Antibody Fv design against a Linum trigynum retrotransposon gag domain

An arginine on a helix of the target, a retrotransposon gag domain-containing protein from Linum trigynum, meets both chains of the starting antibody Fv. Around it lie nonpolar side chains, scattered charges and exposed loop backbone. Every structure here is computed, and every outcome is inferred from those models without measurement.

Target sequence: MLRGSVVFRGKEGECPRSHLRQFHELIDGIKINAVPVDAIQLRYFPFTLEGQAKEWLDTRPPGSITTFANLEDKFLTRYHPPSKTADL

Starting design: VH: QVQLVQSGAEVKKPGSSVKVSCKASGYTYTIYWVNWVRQAPGQGLEWMGWIFINSGYPYYNPKFKGRVTITADKSTSTAYMELSSLRSEDTAVYYCAREGNFGGMAYWGQGTTVTVSS VL: DIVMTQSPDSLAVSLGERATINCRSSQSYNEILALLLLEWYQQKPGQPPKLLIYKASTRASGVPDRFSGSGSGTDFTLTISSLQAEDVAVYYCFHNFISSSTFGGGTKVEIK

The predicted pose of the binder on its target:
């Protein structure tokens, strides 16, 4: 069972930006020479996803995410979309 | 169903190299990692390294001191592990194993027996 | 480097009884991450390992309810609540850390 403070389920009311901050706090203490931070982030961010958010990640095209910035952009696009007023 | 099929058994002389292939078919993950794990006769499991398939970035167990090279070819869904400067103690079954998005090596190849003998 | 120490090396348990396998890591990074990194594998002779548990306590697909994982910090346990004949195997813990993934030495489980 994951600890409740670093889990994102994709439910209404969950803040994706707050989740990203908590995730960075979780892994900021990991300092491994020879291993890029990007690889650490890509390895462990998916472990924090459950429910609808887990299903969302599972349905991205195979091999389509290659950097953490790429994953982060897709995550925010899905769970923090532009305001409805932009649709006029 | 996801399947990992490895190349066939090899007999090698000390000092040579071996390259083992691991071809995936079936379901694949959005973000996934391939590990290489070996097992000497009568011994436990030993992790050799991984590759992040999506970017091709590899990482190696320092115990192998640069003798291991792990690569992947996304167009053929095949990962490779090459072990150089072979010694008799490198005699083992070599496994590839895929981790998906959420951890855990859920899919394993059948194993490739490598025998190093003079 | 992280060392994973399993105990016991071998274990004989009567059918239907509980088997308990322990795994200890030589160090812990942080409490939350430690739980995310611990996996358990089952291996029968002539077969590849099979994933049983990941994230310390999550059963892999198709793994019977009698298998459970627990633990925190540096100390982790795999429990088989009611040993069945098909559970005779070697069990490995695995610390899934990006720079130093490491198996424990294994625990052989047999029918008493």
């Amino acid at each position: 069972m994951l600890r409740g403070s670093v889990v994102f389920r994709g439910k209404e009311g969950e803040c994706p930006r707050s989740h990203l901050r908590q995730f960075h706090e979780l892994i900021d203490g990991i300092k491994i020479n020879a291993v890029p931070v990007d690889a650490i982030q890509l390895r462990y961010f998916p472990f924090t996803l459950e429910g609808q958010a887990k299903e969302w990640l599972d349905t991205r095209p195979p091999g389509s995410i290659t950097t953490f910035a790429n994953l982060e952009d897709k995550f925010l696009t899905r769970y923090h979309p532009p305001s409805k007023t932009a649709d006029l | 169903q996801v399947q990992l099929v490895q190349s066939g058994a090899e007999v090698k002389k000390p000092g040579s190299s071996v390259k083992v292939s691991c071809k995936a078919s079936g379901y694949t993950y959005t973000i996934y990692w391939v590990n290489w794990v070996r097992q000497a006769p009568g011994q436990g499991l030993e992790w050799m390294g991984w590759i992040f398939i999506n970017s091709g970035y590899p990482y190696y167990n320092p115990k192998f001191k640069g003798r291991v090279t792990i690569t992947a070819d996304k167009s053929t869904s095949t990962a490779y592990m090459e072990l150089s400067s072979l010694r008799s103690e490198d005699t083992a079954v070599y496994y590839c194993a895929r981790e998906g998005n959420f951890g855990g090596m859920a899919y394993w190849g059948q194993g490739t027996t490598v025998t190093v003998s003079s | 480097d992280i060392v994973m120490t399993q105990s016991p090396d071998s274990l004989a348990v009567s059918l239907g009884e509980r088997a308990t396998i322990n795994c200890r890591s030589s160090q812990s990074y942080n409490e939350i991450l430690a739980l995310l990194l611990l996996e358990w594998y089952q291996q029968k002779p002539g077969q590849p390992p099979k994933l049983l548990i990941y994230k310390a306590s999550t059963r892999a697909s198709g793994v019977p309810d009698r298998f459970s994982g627990s633990g925190s910090g540096t100390d982790f346990t795999l429990t088989i609540s009611s040993l069945q004949a098909e559970d005779v195997a070697v069990y490995y813990c695995f610390h899934n850390f990006i720079s130093s993934s490491t198996f424990g030495g294994g625990t052989k489980v047999e029918i008493k």

Numbering runs sequentially along each chain, with no antibody scheme. Binder residues are labelled heavy-chain or light-chain; all others, including that arginine, Arg43, are the target's. Each candidate modifies the incumbent, the best design so far.

The first candidate combines heavy-chain W33F, E99D and N101H with light-chain L35K. The original tryptophan touches Leu42 and Arg43. In CDR-H3, the glutamate forms a salt bridge with Arg43, and the asparagine touches Leu57 and hydrogen-bonds to Asp58. The leucine has no steady partner. Predicted affinity rises, and this becomes the incumbent. Phenylalanine and aspartate still engage Arg43, while histidine both bonds to and lies against Asp58. That fit may help, though no substitution is tested alone.

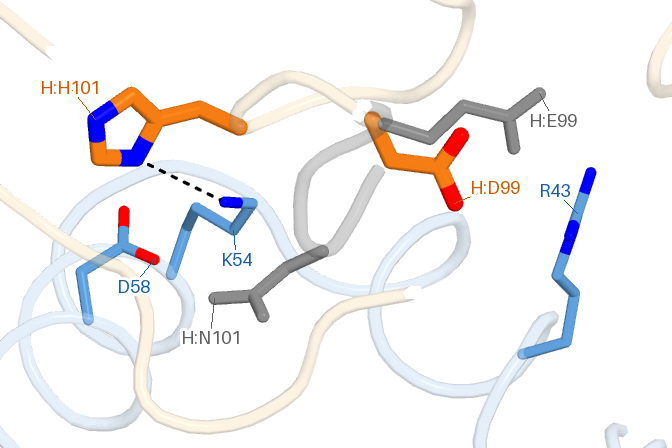
Heavy-chain N101H and E99D near Arg43, Lys54 and Asp58, with old side chains overlaid in gray, new ones orange and target residues blue. Each close-up shows one of several predicted models, with close polar atoms joined by dashes; the discussion ignores those that don't recur across predictions.

Light-chain T58N and S99I replace a CDR-L2 threonine without steady contacts and a CDR-L3 serine that grazes Val35. The pair comes out ahead in the prediction and is kept. Isoleucine rests against target Ile32 and Val35, plausibly covering more of this nonpolar loop, while asparagine only brushes Glu50.

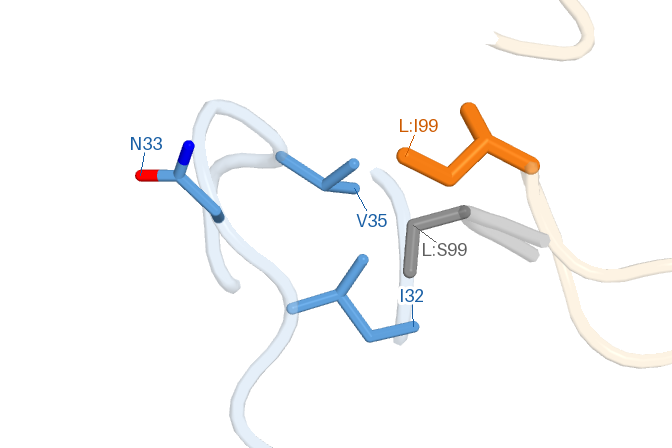
Light-chain S99I beside target Ile32, Asn33 and Val35.

Next come heavy-chain Y27W, T30R, Y59F and F102V. In CDR-H1, the tyrosine bonds to the Asp58 backbone and the threonine to that of Leu57, Asp58 and Arg60. The CDR-H2 tyrosine covers Val35, Pro36 and Ala39, and the phenylalanine skims Lys54. The candidate scores below the incumbent. Tryptophan finds no steady partner, and of the backbone bonds arginine keeps only that to Arg60. A small hydroxyl probably suits this loop better than a long charged side chain.

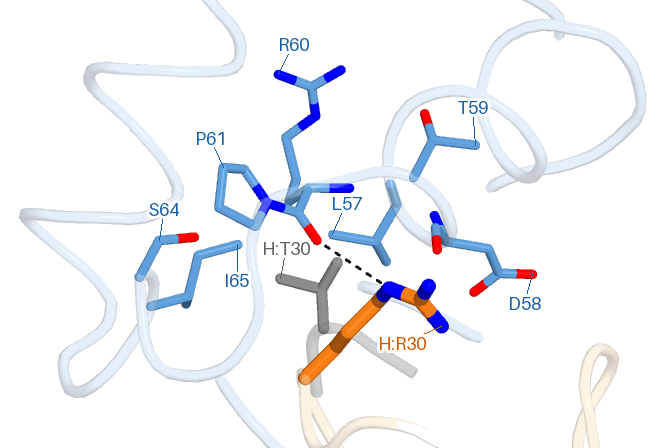
Heavy-chain T30R with the target stretch from Leu57 to Pro61, plus Ser64 and Ile65.

Heavy-chain Y32N and S55D alter a CDR-H1 tyrosine with no steady contact and a CDR-H2 serine at the edge of Thr66. The modelled interaction gets stronger, so both carry forward. Neither new side chain adds a contact, but heavy-chain Thr30 gains backbone bonds with Asp58 and Thr59, suggesting an indirect effect on how its loop sits.

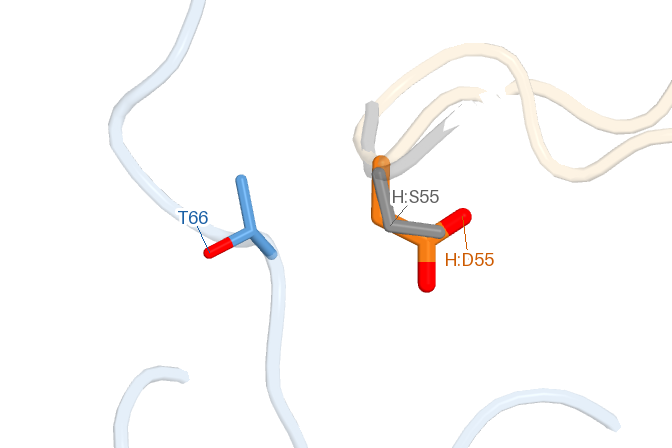
Heavy-chain S55D next to Thr66.

Light-chain K55Y and I98D follow. The CDR-L2 lysine touches Phe47, bonds to its backbone and pairs with Glu50; the CDR-L3 isoleucine nestles among target Ile32, Val35, Ile40, Arg43 and Tyr44. Predicted affinity falls sharply. Tyrosine holds none of the lysine's contacts, and aspartate loses Ile40 and Arg43 while bonding to Tyr44 through its backbone. Breaking a salt bridge and placing charge in a largely nonpolar hollow probably both cost.

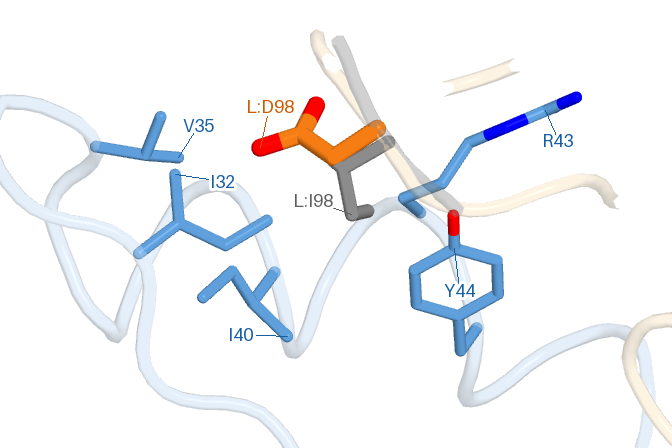
Light-chain I98D among target Ile32, Val35, Ile40, Arg43 and Tyr44.

Heavy-chain D99S and light-chain L36I replace the aspartate paired with Arg43 and a CDR-L1 leucine lightly touching Leu26, Phe47 and Thr48. Predicted affinity is about level, and the incumbent stays. The salt bridge disappears, but the heavy-chain Gly103 backbone bonds to Arg43 and isoleucine settles against Phe47. Either these compensate or the bridge contributes little.

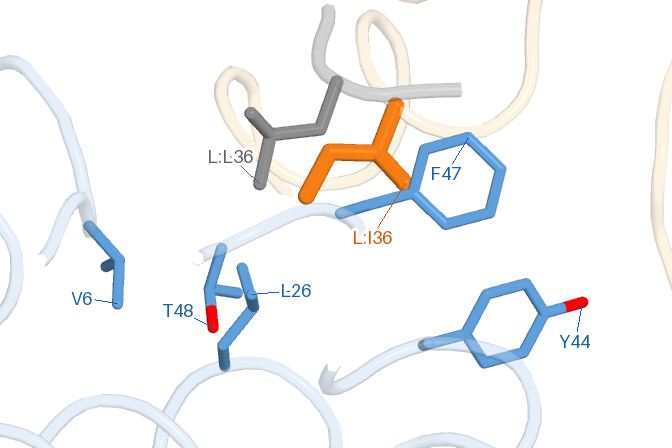
Light-chain L36I with Val6, Leu26, Tyr44, Phe47 and Thr48.

Heavy-chain D55L changes the aspartate bordering Thr66, and light-chain I98F the isoleucine in the hollow by Ile40. This candidate comes out behind in the prediction. Leucine meets Thr66 more fully and phenylalanine adds Ala39, yet heavy-chain Thr30 loses its Thr59 bond and heavy-chain Ile31 leaves Pro46 and Ile65. Extra bulk may displace CDR-H1.

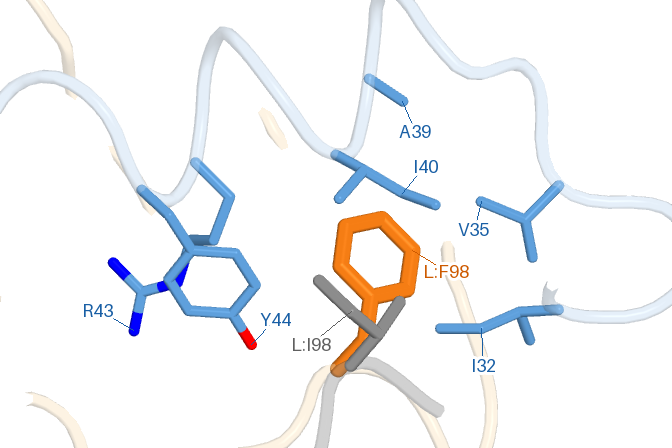
Light-chain I98F among target Ile32, Val35, Ala39, Ile40, Arg43 and Tyr44.

Heavy-chain D55V and Y59N replace the same aspartate near Thr66 and the tyrosine over Val35, Pro36 and Ala39. Predicted affinity decreases. Valine contacts Thr66, but asparagine scarcely reaches Val35 and Ala39. Loss of the ring's broad surface is a likely cause, although removing the aspartate may also matter.

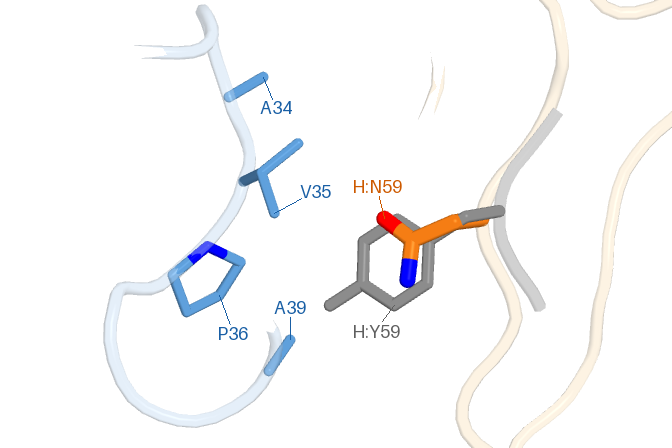
Heavy-chain Y59N beside Ala34, Val35, Pro36 and Ala39.

Heavy-chain D99E lengthens the partner of Arg43, while light-chain N96I replaces a CDR-L3 asparagine whose backbone bonds to Tyr44. The prediction hardly moves, and neither is adopted. Glutamate keeps the salt bridge, and isoleucine trades the Tyr44 bond for contact with Phe47, apparently an even exchange.

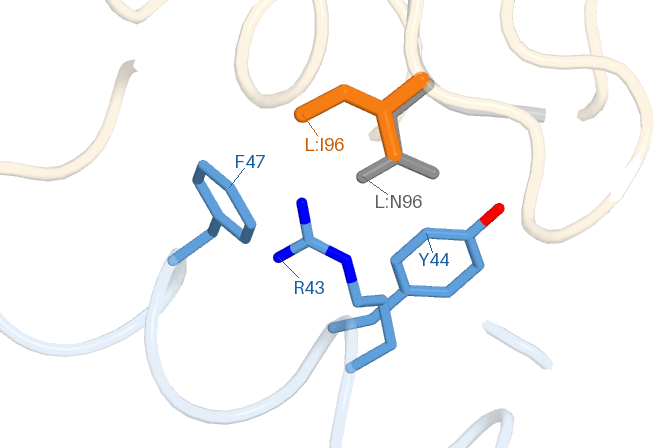
Light-chain N96I near Arg43, Tyr44 and Phe47.

Heavy-chain N54D and light-chain L37N change a CDR-H2 asparagine that bonds to the Ile65 backbone and touches Thr66, and a CDR-L1 leucine against Tyr44 and Phe47. The modelled interaction gets weaker. Aspartate bonds to the Gly63 backbone instead, and the new asparagine loses Phe47. Removing an amide donor and uncovering an aromatic ring could each contribute.

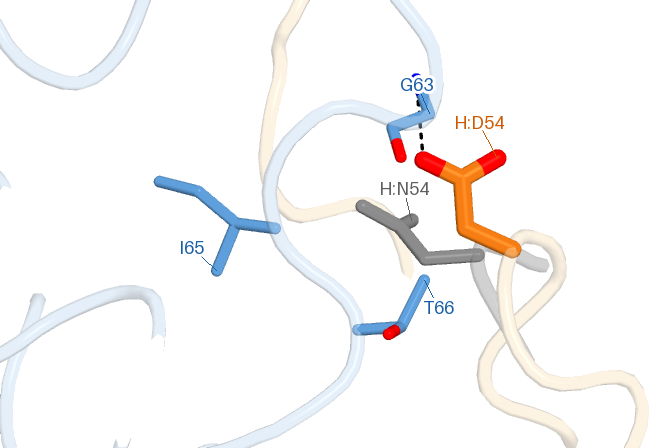
Heavy-chain N54D with Gly63, Ile65 and Thr66.

Another candidate joins heavy-chain N54Y to light-chain I32H, L33N and N96Q. The asparagines bond with Ile65 and Tyr44, respectively. In CDR-L1, the isoleucine touches Gly4, Ser5, Val6 and Leu26, and the leucine touches Leu26, Ile30 and Tyr44. It scores far below the incumbent. Tyrosine shifts to Pro62 and Gly63 without the backbone bond, histidine merely grazes Gly4 and Ser5, and the new asparagine retains only Leu26. Glutamine gains a bond to Arg43, seemingly too little to offset these losses, many of them nonpolar.

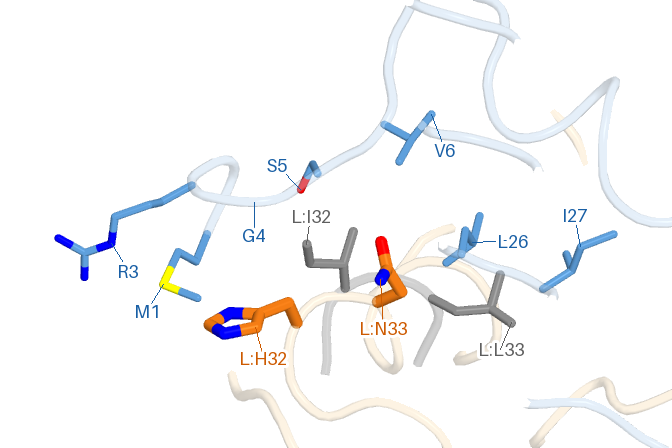
Light-chain I32H and L33N near Gly4, Ser5, Val6, Leu26 and neighbouring target residues.

Heavy-chain F52H and G100N replace a CDR-H2 phenylalanine lying against Leu42 and Thr66 and a CDR-H3 glycine just reaching Lys54. Predicted affinity falls. Histidine makes only glancing contacts, asparagine makes no steady ones, and heavy-chain Thr30 loses some backbone bonds. The smaller polar ring may fit poorly, or the glycine's flexibility may be missed.

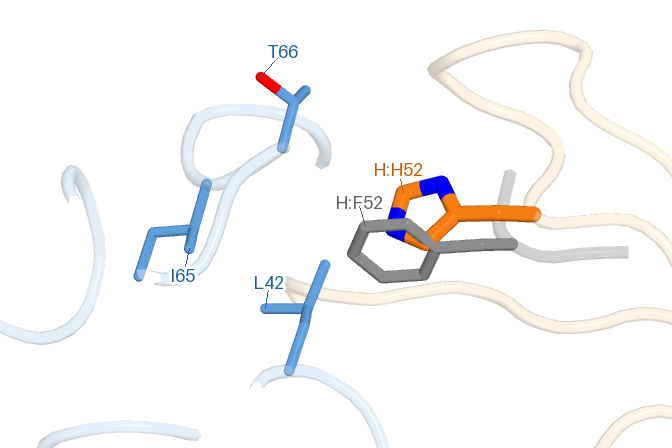
Heavy-chain F52H beside Leu42, Ile65 and Thr66.

Heavy-chain F52L revisits the ring on Leu42 and Thr66, alongside light-chain F97K, whose original ring brushes target Ile32 and Tyr44. In the prediction, the pair comes out behind. Lysine leans on target Ile32, but leucine loses Leu42 and heavy-chain Thr30 again sheds bonds. Nonpolar character without the ring's reach may be insufficient here.

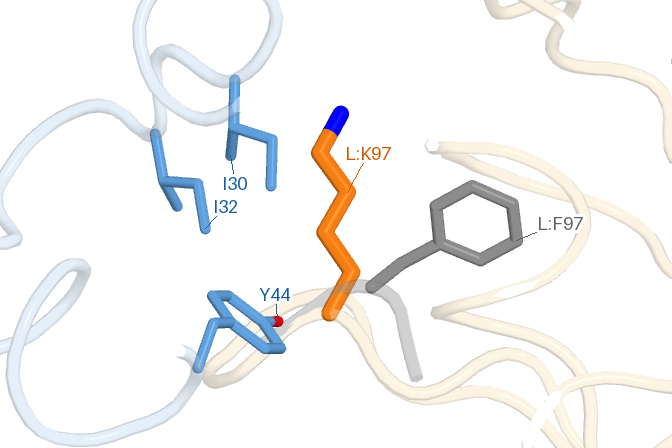
Light-chain F97K near target Ile30, Ile32 and Tyr44.

Heavy-chain Y59H, D99E and G104A accompany light-chain L36G. Beforehand, the tyrosine covers Val35, Pro36 and Ala39, the aspartate pairs with Arg43, and the glycine and leucine both skim Phe47. The modelled interaction gets much weaker. Histidine keeps only Val35, alanine has no steady contact, and CDR-H1 loosens around Asp58. Glutamate preserves the bridge and is tolerated in an earlier candidate, so the other substitutions are likelier causes.

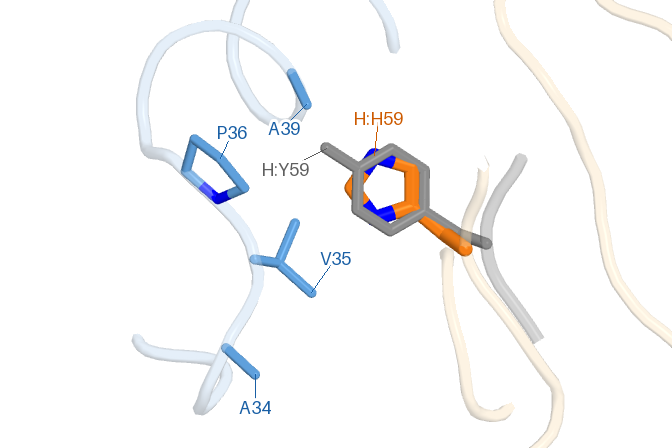
Heavy-chain Y59H with Ala34, Val35, Pro36 and Ala39.

Heavy-chain I31A and light-chain L36S replace the CDR-H1 isoleucine against Pro46, Leu57 and Ile65 and the leucine bordering Leu26, Phe47 and Thr48. Predicted affinity decreases steeply. Alanine has no steady contact, serine just reaches Phe47, and heavy-chain Thr30 loses hold of Asp58. The isoleucine probably anchors its loop, though the leucine may matter more than its faint contacts suggest.

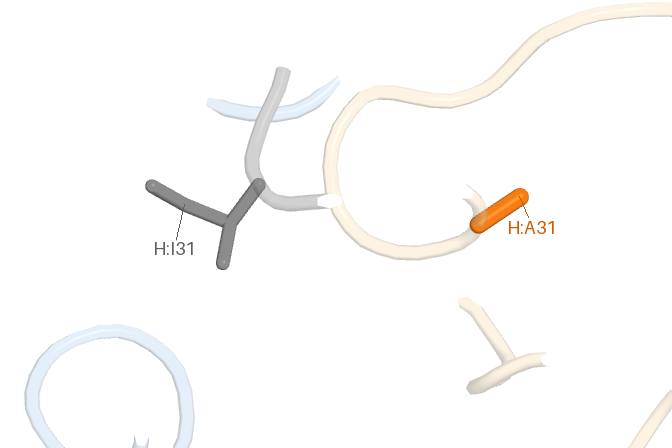
Heavy-chain I31A, with the old binder overlaid on the new pose and no target residue close enough to draw.

The best design is the fourth candidate, whose predicted affinity is far above the start and whose interface is modelled with confidence. It carries heavy-chain Y32N, W33F, S55D, E99D and N101H, and light-chain L35K, T58N and S99I.

Final design: VH: QVQLVQSGAEVKKPGSSVKVSCKASGYTYTINFVNWVRQAPGQGLEWMGWIFINDGYPYYNPKFKGRVTITADKSTSTAYMELSSLRSEDTAVYYCARDGHFGGMAYWGQGTTVTVSS VL: DIVMTQSPDSLAVSLGERATINCRSSQSYNEILAKLLLEWYQQKPGQPPKLLIYKASNRASGVPDRFSGSGSGTDFTLTISSLQAEDVAVYYCFHNFIISSTFGGGTKVEIK

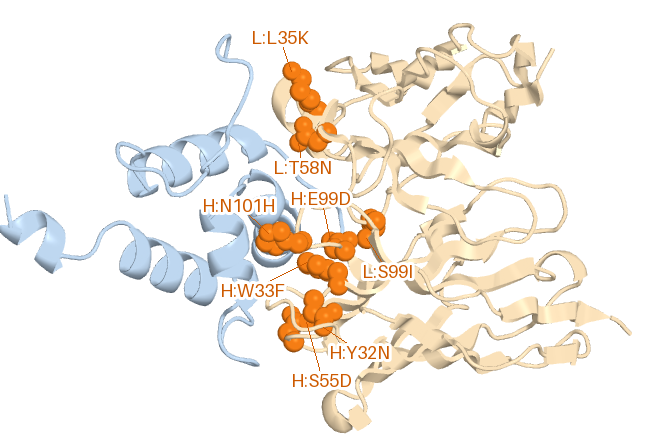
The final complex, with the target pale blue, the binder pale orange and side chains that differ from the start as orange spheres.

Because the substitutions come in groups, preferences at single positions are inferences. On the heavy chain, the predictions favor a small hydrogen-bonding side chain at 30 for the backbone from Leu57 to Arg60, with isoleucine at 31 beside it. They also favor heavy-chain Phe52 against Leu42, heavy-chain Asn54 at the Ile65 backbone, heavy-chain Tyr59 over Val35 and Pro36, and heavy-chain His101 at Asp58. Arg43 accepts either acid at heavy-chain position 99, and that bridge appears replaceable.

On the light chain, the predictions favor aliphatic side chains at 32, 33, 36, 37, 98 and 99 to cover the nonpolar surface around Leu26, Val35, Tyr44 and Phe47, and lysine at 55 to reach Glu50. They disfavor making those aliphatic positions polar or tiny, shrinking the CDR-H2 rings, and gaining local contacts at the expense of CDR-H1's hold on the target backbone.